Mutating a minibinder against a HicB family antitoxin

The target was a type II toxin-antitoxin system HicB family antitoxin from Rhodobacterales.

Target sequence: MLHYPAIVFPADANGLIGVAVPDLLINASGETEYAALADAASIVEELLATLARDGEAFPEPSPSDEVELGNGVLAILSVCHGQAGAHDNETGPMEA

Starting binder: QSYSPMEQMNILRDLAGRTESREEYRRIAEGFARENGLSEKMARRAVRNYKRVKKSYEILKRR

The two are predicted to dock like this:
């Protein structure tokens, strides 16, 4: 499980809450902070799965105190990647 | 013109999608950041992670 610092922004003029993950240059949004963070986690998990398939290293999470927050607040985005349990098609426990 | 952190990330990611090499991206991204008040630290990190940023672009483009 990896932990990336994320920035949660105040709701915009339309009431949408934004989340940025600077180490991966992704952004997400939602009608609530929880929904925005879930959207961010989904995007990050897809990215990390793609990197794993391609044999690419994952970007190292930045220290939280080095993240420029602007008008946002810090959150920690915890995501799973490439774990055996993360891919149902592996149902591979049957190899034994 | 001032860009929010989220706008800066979108710009840097889109620029990566439009380039074919890290060297091309470095010139464009760092130059753009310097001239437009984006975080140069963010731009340098994006260049270092060019292949990964391009993958982020492809994933977000589909959404």
């Amino acid at each position: 499980m990896l932990h990336y610092p994320a920035i949660v922004f105040p709701a915009d003029a339309n009431g949408l809450i934004g989340v940025a993950v600077p180490d991966l240059l992704i952004n997400a949004s939602g009608e609530t902070e929880y929904a925005a963070l879930a959207d961010a986690a989904s995007i990050v998990e897809e990215l990390l799965a793609t990197l794993a398939r391609d044999g690419e290293a994952f970007p190292e999470p930045s220290p939280s105190d080095e993240v420029e927050l602007g008008n946002g607040v810090l959150a920690i985005l915890s995501v799973c990647h490439g774990q055996a349990g993360a891919h149902d098609n592996e149902t591979g426990p049957m190899e034994a | 013109q001032s860009y929010s952190p989220m706008e800066q990330m979108n710009i840097l990611r889109d620029l990566a999608g439009r380039t074919e090499s890290r060297e091309e991206y470095r010139r464009i991204a760092e130059g753009f950041a310097r001239e437009n008040g984006l975080s140069e630290k963010m731009a340098r990190r994006a260049v270092r992670n060019y292949k990964r940023v391009k993958k982020s672009y492809e994933i977000l483009k589909r959404r």

Every structure and binding outcome here was computed, and none was measured.

1. The Lys55Arg variant was predicted to bind about as well as the template, meaning the best design so far, here the starting binder. On the binder's third helix, either positive side chain formed a salt bridge with target Asp54, though arginine lost contact with target Leu51. A tie left the template unchanged.

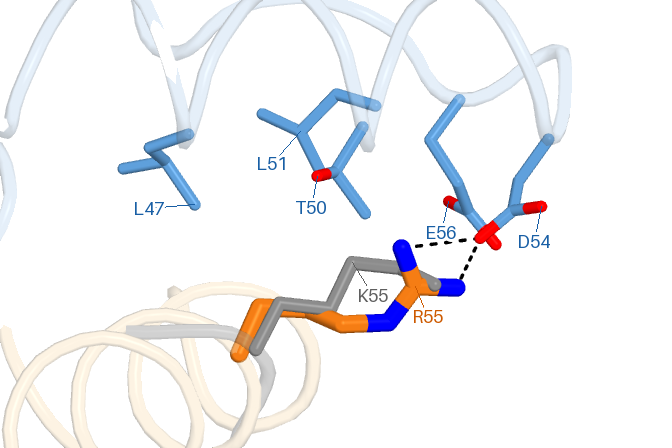
Lys55Arg near target Thr50, Leu51 and Asp54, with the old side chain gray, the new one orange and target residues blue. In every panel, a dashed line is a polar contact in that particular model; only those that persist from model to model count as bonds in the text.

2. With Ser56Ile swapped in, the binder was expected to bind much like the template. This third-helix position traded a hydrogen bond to the backbone of target Leu24 for hydrophobic contact with target Leu24, Ile26 and Leu47. The gain and loss may have cancelled, and serine stayed.

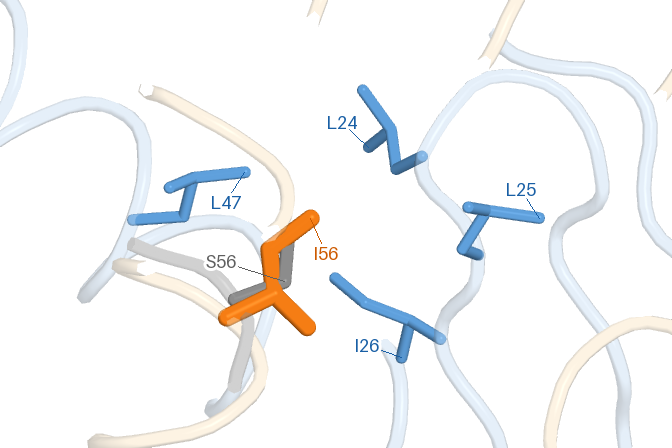
Ser56Ile beside target Leu24, Ile26 and Leu47.

3. In the modelled complex, the Met6Leu, Leu60His and Arg63Asn variant bound less favorably than the template and was dropped. Binder Met6 had rested against target Phe9, Gly18 and Asn27, binder Leu60 had covered target Ile26 and Ile43, and binder Arg63 had paired with target Asp39. The variant could not be placed reliably, so lost packing and charge are only possible explanations.

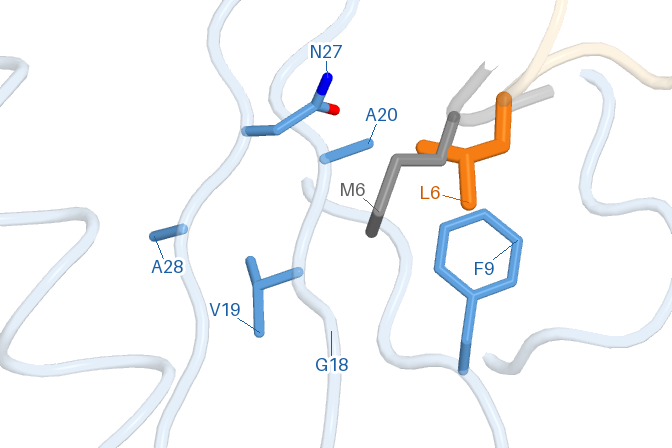
Met6Leu beside target Phe9, Gly18 and Asn27.

4. My read on Arg45Lys was probably no real difference in predicted affinity. On the third helix, arginine's salt bridge with target Asp23 gave way to a hydrogen bond from lysine to target Ser62. That particular bridge therefore seemed replaceable, although the template kept arginine.

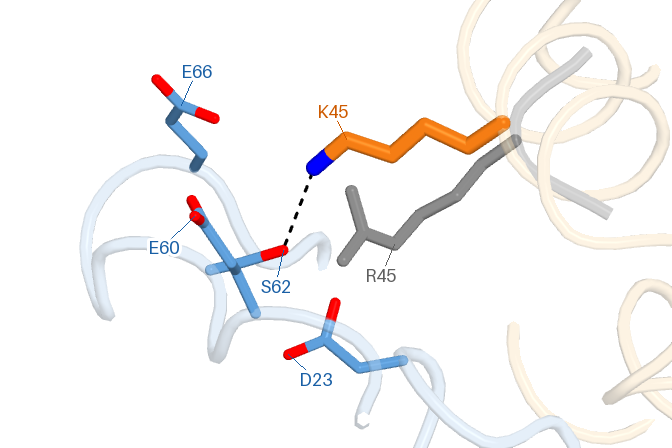
Arg45Lys near target Asp23, Glu60, Ser62 and Glu66.

5. The Ala46Met variant was predicted to bind about as avidly as the template and was not kept. Alanine, on the third helix, had only grazed target Leu25, whereas the longer methionine settled against it. Meanwhile binder Met9 lost contact with target Val21 and Pro22, so packing may simply have been redistributed.

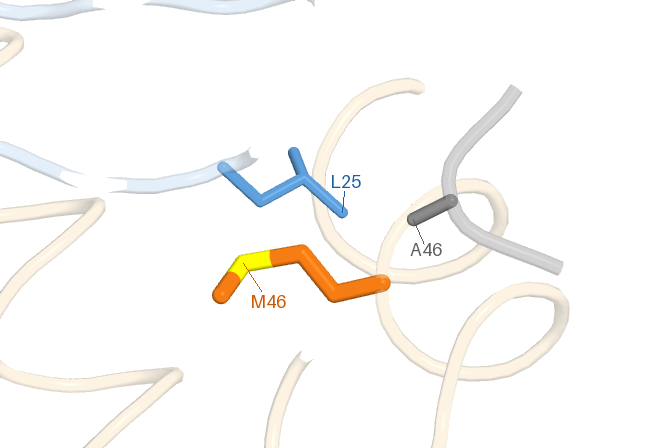
Ala46Met beside target Leu25.

6. Swapping in Arg45Ala gave a weaker predicted binder, which was discarded. Alanine could not supply arginine's salt bridge to target Asp23, and no dependable binding arrangement emerged. Since lysine had been tolerated without that bridge, the position seemed to need length, positive charge or both.

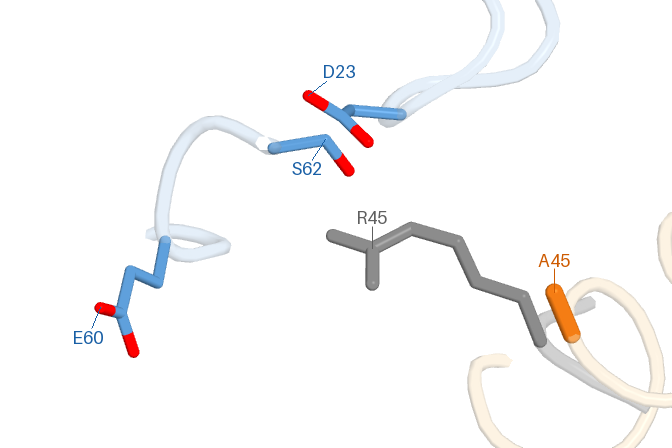
Arg45Ala near target Asp23, Glu60 and Ser62.

7. In the computed complex, the Asn10Ser variant bound about as favorably as the template. Both side chains reached from the first helix to hydrogen-bond with target Asn27, suggesting that a smaller polar residue could do the same job. Asparagine remained.

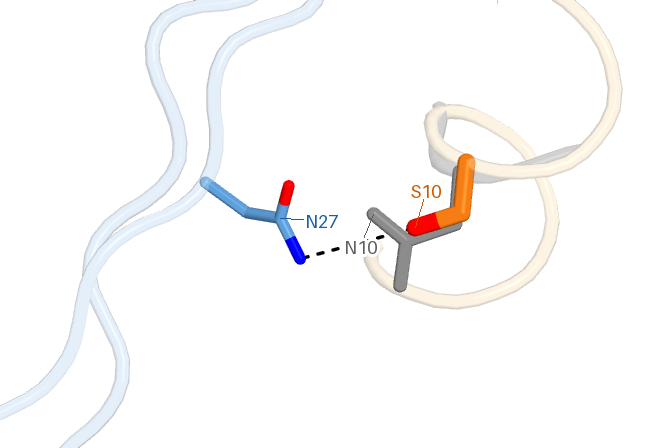
Asn10Ser beside target Asn27.

8. I read Met9Phe, Arg13Tyr and Leu60Trp together as a probable loss in predicted affinity. Binder Met9 had nestled among target Ala20, Val21, Pro22, Leu25 and Ile26, binder Arg13 had hydrogen-bonded to target Asn27 and the Leu25 backbone, and binder Leu60 had touched target Ile26 and Ile43. The aromatic rings may have been too bulky, but the variant's placement was too uncertain to tell. None was kept.

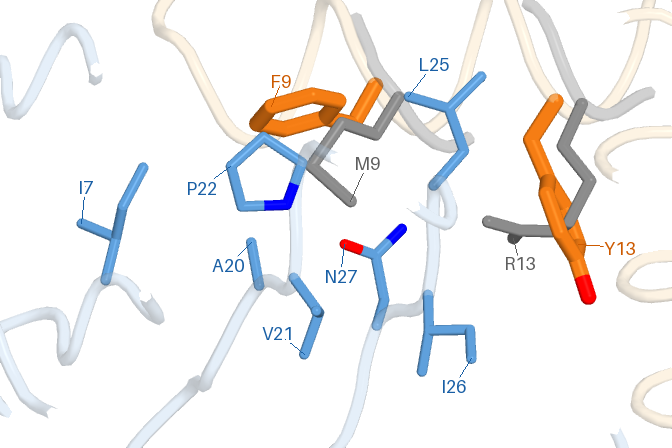
Met9Phe and Arg13Tyr near target Ala20, Pro22, Leu25, Ile26 and Asn27.

9. The Ile59Leu variant was expected to bind about as well as the template. Late in the third helix, leucine lay against target Glu46 and Leu47 just as isoleucine had. The branching of these equally sized hydrophobic residues apparently mattered little, and isoleucine stayed.

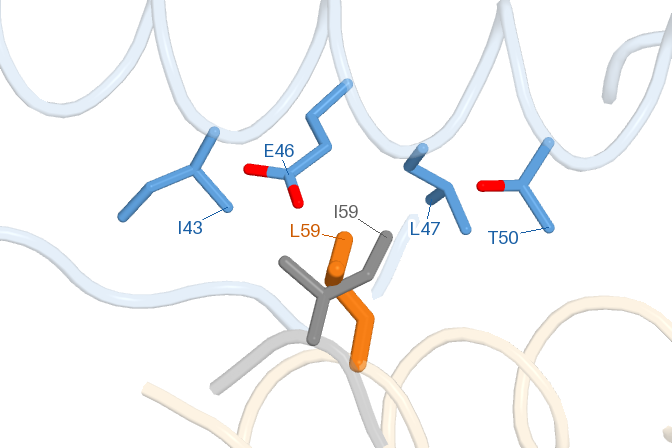
Ile59Leu beside target Ile43, Glu46 and Leu47.

10. With Arg52Tyr swapped in, the design ended up a far stronger predicted binder and became the template. On the third helix, tyrosine preserved arginine's contacts with target Leu51 and Pro59 and its hydrogen bond to the target's Ala57 backbone, while also reaching target Leu24 and Phe58. An aromatic ring that could still hydrogen-bond probably suited this hydrophobic patch better than a flexible, charged chain. Nearby, binder Arg45 and Asn49 gained hydrogen bonds to the target backbone at Glu66 and Asp23, respectively.

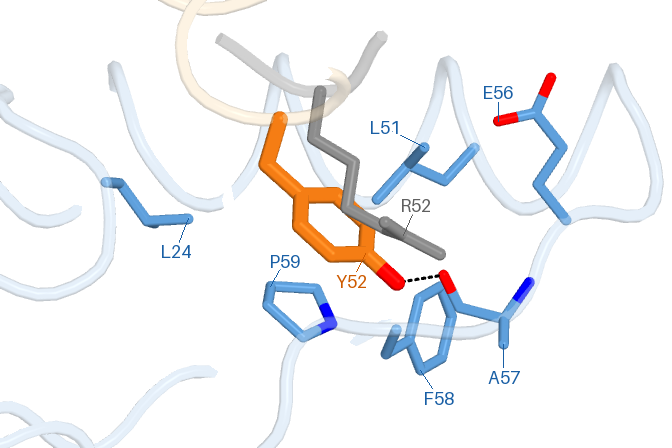
Arg52Tyr among target Leu24, Leu51, Ala57, Phe58 and Pro59.

11. When modelled with the target, the Tyr25Met, Ser39Val and Ile59Met variant bound less favorably than the template and was set aside. Binder position 25, on the second helix, lost its faint contact with target Leu25, and binder loop position 39 exchanged a hydrogen bond with target Glu68 for packing. Binder Met59 added contact with target Ile43, but binder Arg62 lost its salt bridge to target Glu46. The polar losses may have outweighed the extra packing.

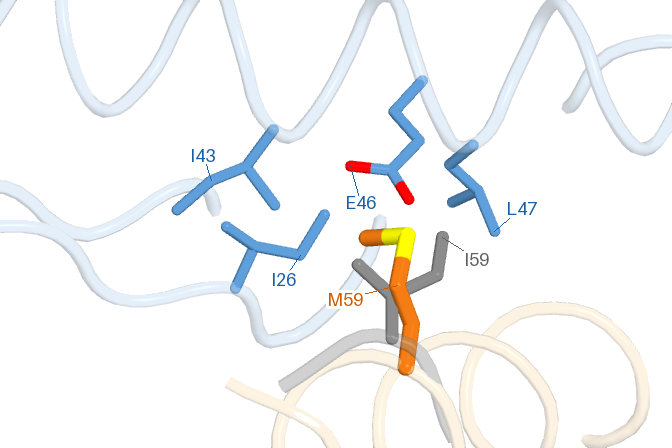
Ile59Met near target Ile43, Glu46 and Leu47.

12. My read on Pro5Tyr was a probable gain in predicted affinity, and this design became the template. Early in the first helix, proline had touched only target Phe9. Tyrosine spread across target Ile7, Phe9, Ala20, Glu68 and Leu69 and hydrogen-bonded to the Glu68 backbone. The larger ring likely buried nonpolar surface that proline could not reach, with the hydrogen bond helping to anchor it.

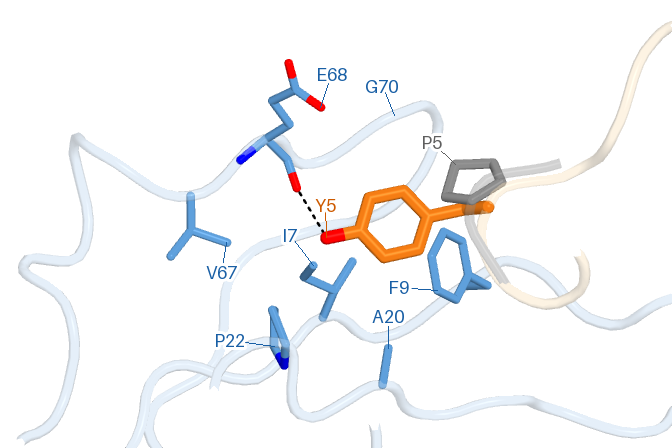
Pro5Tyr among target Ile7, Phe9, Ala20 and Glu68.

13. The Asn10Asp, Leu12Phe and Arg63Phe variant was predicted to bind less avidly than the template and was dropped. Binder position 10 still hydrogen-bonded to target Asn27, and position 12 still only brushed target Leu25. At the binder's tail, phenylalanine gave up arginine's salt bridge with target Asp39 and contact with target Ile43, finding no lasting partner. That was the clearest suspect, though it was not tested alone.

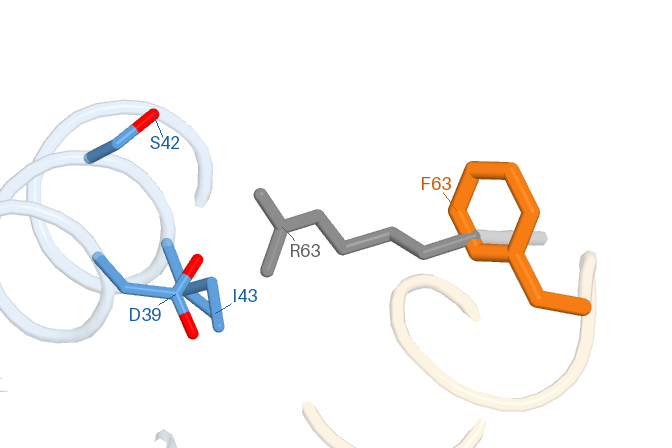
Arg63Phe near target Asp39, Ser42 and Ile43.

14. Swapping in Arg13Gln left a weaker predicted binder, so arginine stayed on the first helix. Both residues leaned on target Leu25 and hydrogen-bonded to its backbone, so their contacts did not explain the result. Losing a positive charge against this acidic target might have contributed.

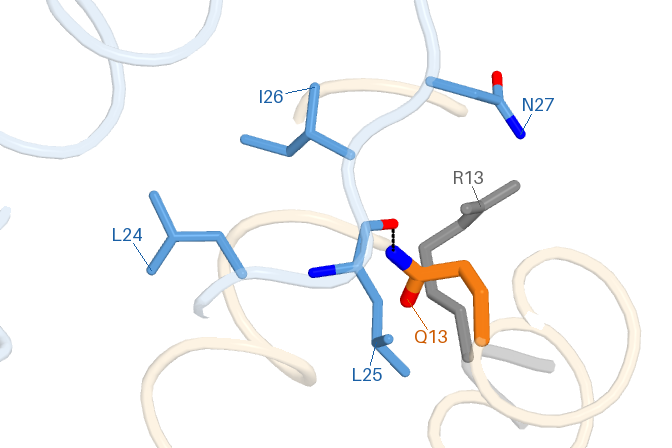
Arg13Gln beside target Leu25, Ile26 and Asn27.

15. In the modelled complex, the Met9Gln, Val53Ile and Ser56Val variant bound more favorably than the template, and all three mutations were carried forward. On the binder's first helix, Gln9 lost methionine's contact with target Ala20 but hydrogen-bonded to target Asn27 and the Ile26 backbone. Binder Ile53 reached target Leu24 as well as Leu25, while binder Val56 gave up serine's hydrogen bond and added contact with target Leu47. Polar pairing and fuller packing may both have helped, but no single mutation could be credited.

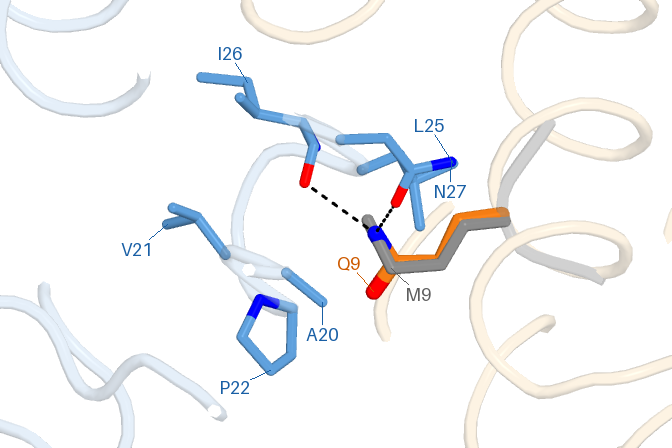
Met9Gln near target Ala20, Leu25, Ile26 and Asn27.

16. I read Leu12Ile, Tyr25Arg and Ile53Thr as probably a large loss in predicted affinity, and the template stood. Binder positions 12 and 25 lost their light touch on target Leu25. Where binder Ile53 had covered target Leu24 and Leu25, threonine merely skimmed Leu25, and binder Tyr5 and Arg45 lost hydrogen bonds to the target backbone. A smaller, polar residue plausibly suited those leucines poorly, though the other mutations may have shared the blame.

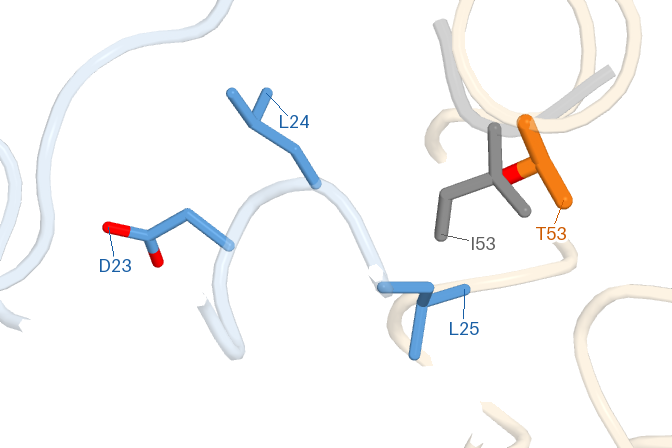
Ile53Thr beside target Asp23, Leu24 and Leu25.

17. The Lys51Asn, Ile53Lys and Ile59Arg variant was expected to bind far less avidly than the template and was rejected. Binder Lys51 had hardly met target Glu56, but binder Ile53 had sat against target Leu24 and Leu25, and binder Ile59 against target Glu46 and Leu47. Putting charges beside those leucines was probably costly, although there was no trustworthy arrangement of the complex to confirm it.

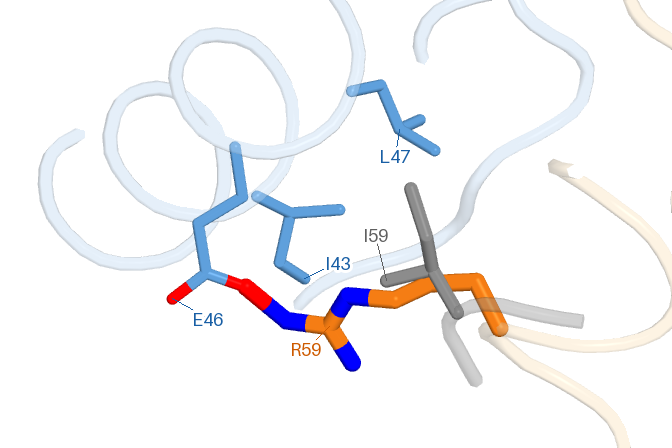
Ile59Arg near target Ile43, Glu46 and Leu47.

18. With Leu12Thr swapped in, predicted binding ended up much like the template's. Threonine, on the first helix, made fuller contact with target Leu25 than leucine had, while binder Tyr5 lost its hydrogen bond to the target's Glu68 backbone. These changes may have offset each other, and leucine stayed.

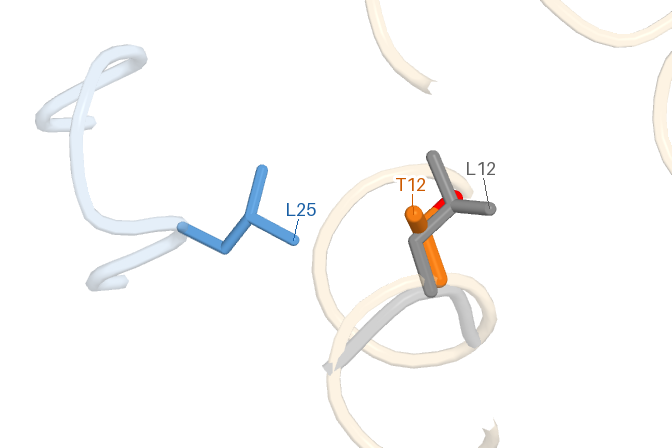
Leu12Thr beside target Leu25.

The best overall was design 15, which carried Pro5Tyr, Met9Gln, Arg52Tyr, Val53Ile and Ser56Val. It was predicted to bind far better than the starting binder, through a confidently modelled interface.

Final binder: QSYSYMEQQNILRDLAGRTESREEYRRIAEGFARENGLSEKMARRAVRNYKYIKKVYEILKRR

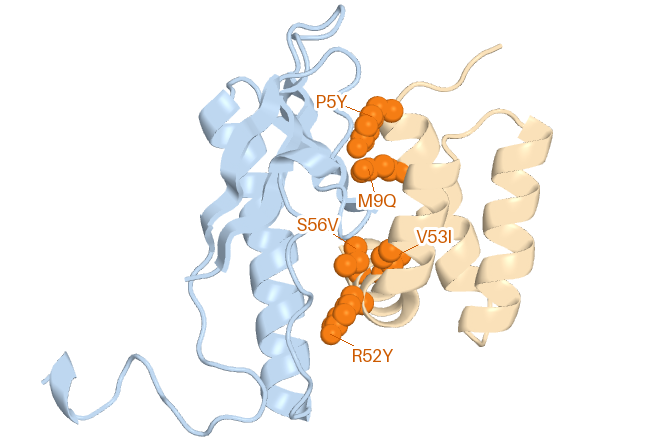
The whole final complex, with the target pale blue, the binder pale orange and side chains that differ from the start as orange spheres.

The predictions favored a binder that gripped this target with its first and third helices. The clearest gains came from tyrosines that combined broad packing with a hydrogen bond to the target backbone: binder Tyr52 by target Leu51, Phe58 and Pro59, and binder Tyr5 by target Ile7, Phe9 and Ala20. The favored design also laid aliphatic residues at binder positions 53, 56, 59 and 60 along target Leu24, Leu25, Ile26, Ile43 and Leu47. Binder Met6 covered target Phe9, while polar residues at binder positions 9 and 10 met target Asn27.

Around that core, the predictions favored positive side chains: arginine at binder position 13, arginine or lysine at 45 and 55, and, less certainly, arginine at 63. They argued against alanine at 45 and glutamine at 13. On the weaker evidence of combined mutations, they also argued against polar or charged residues at binder positions 53 and 59, and bulky rings at 9 and 60.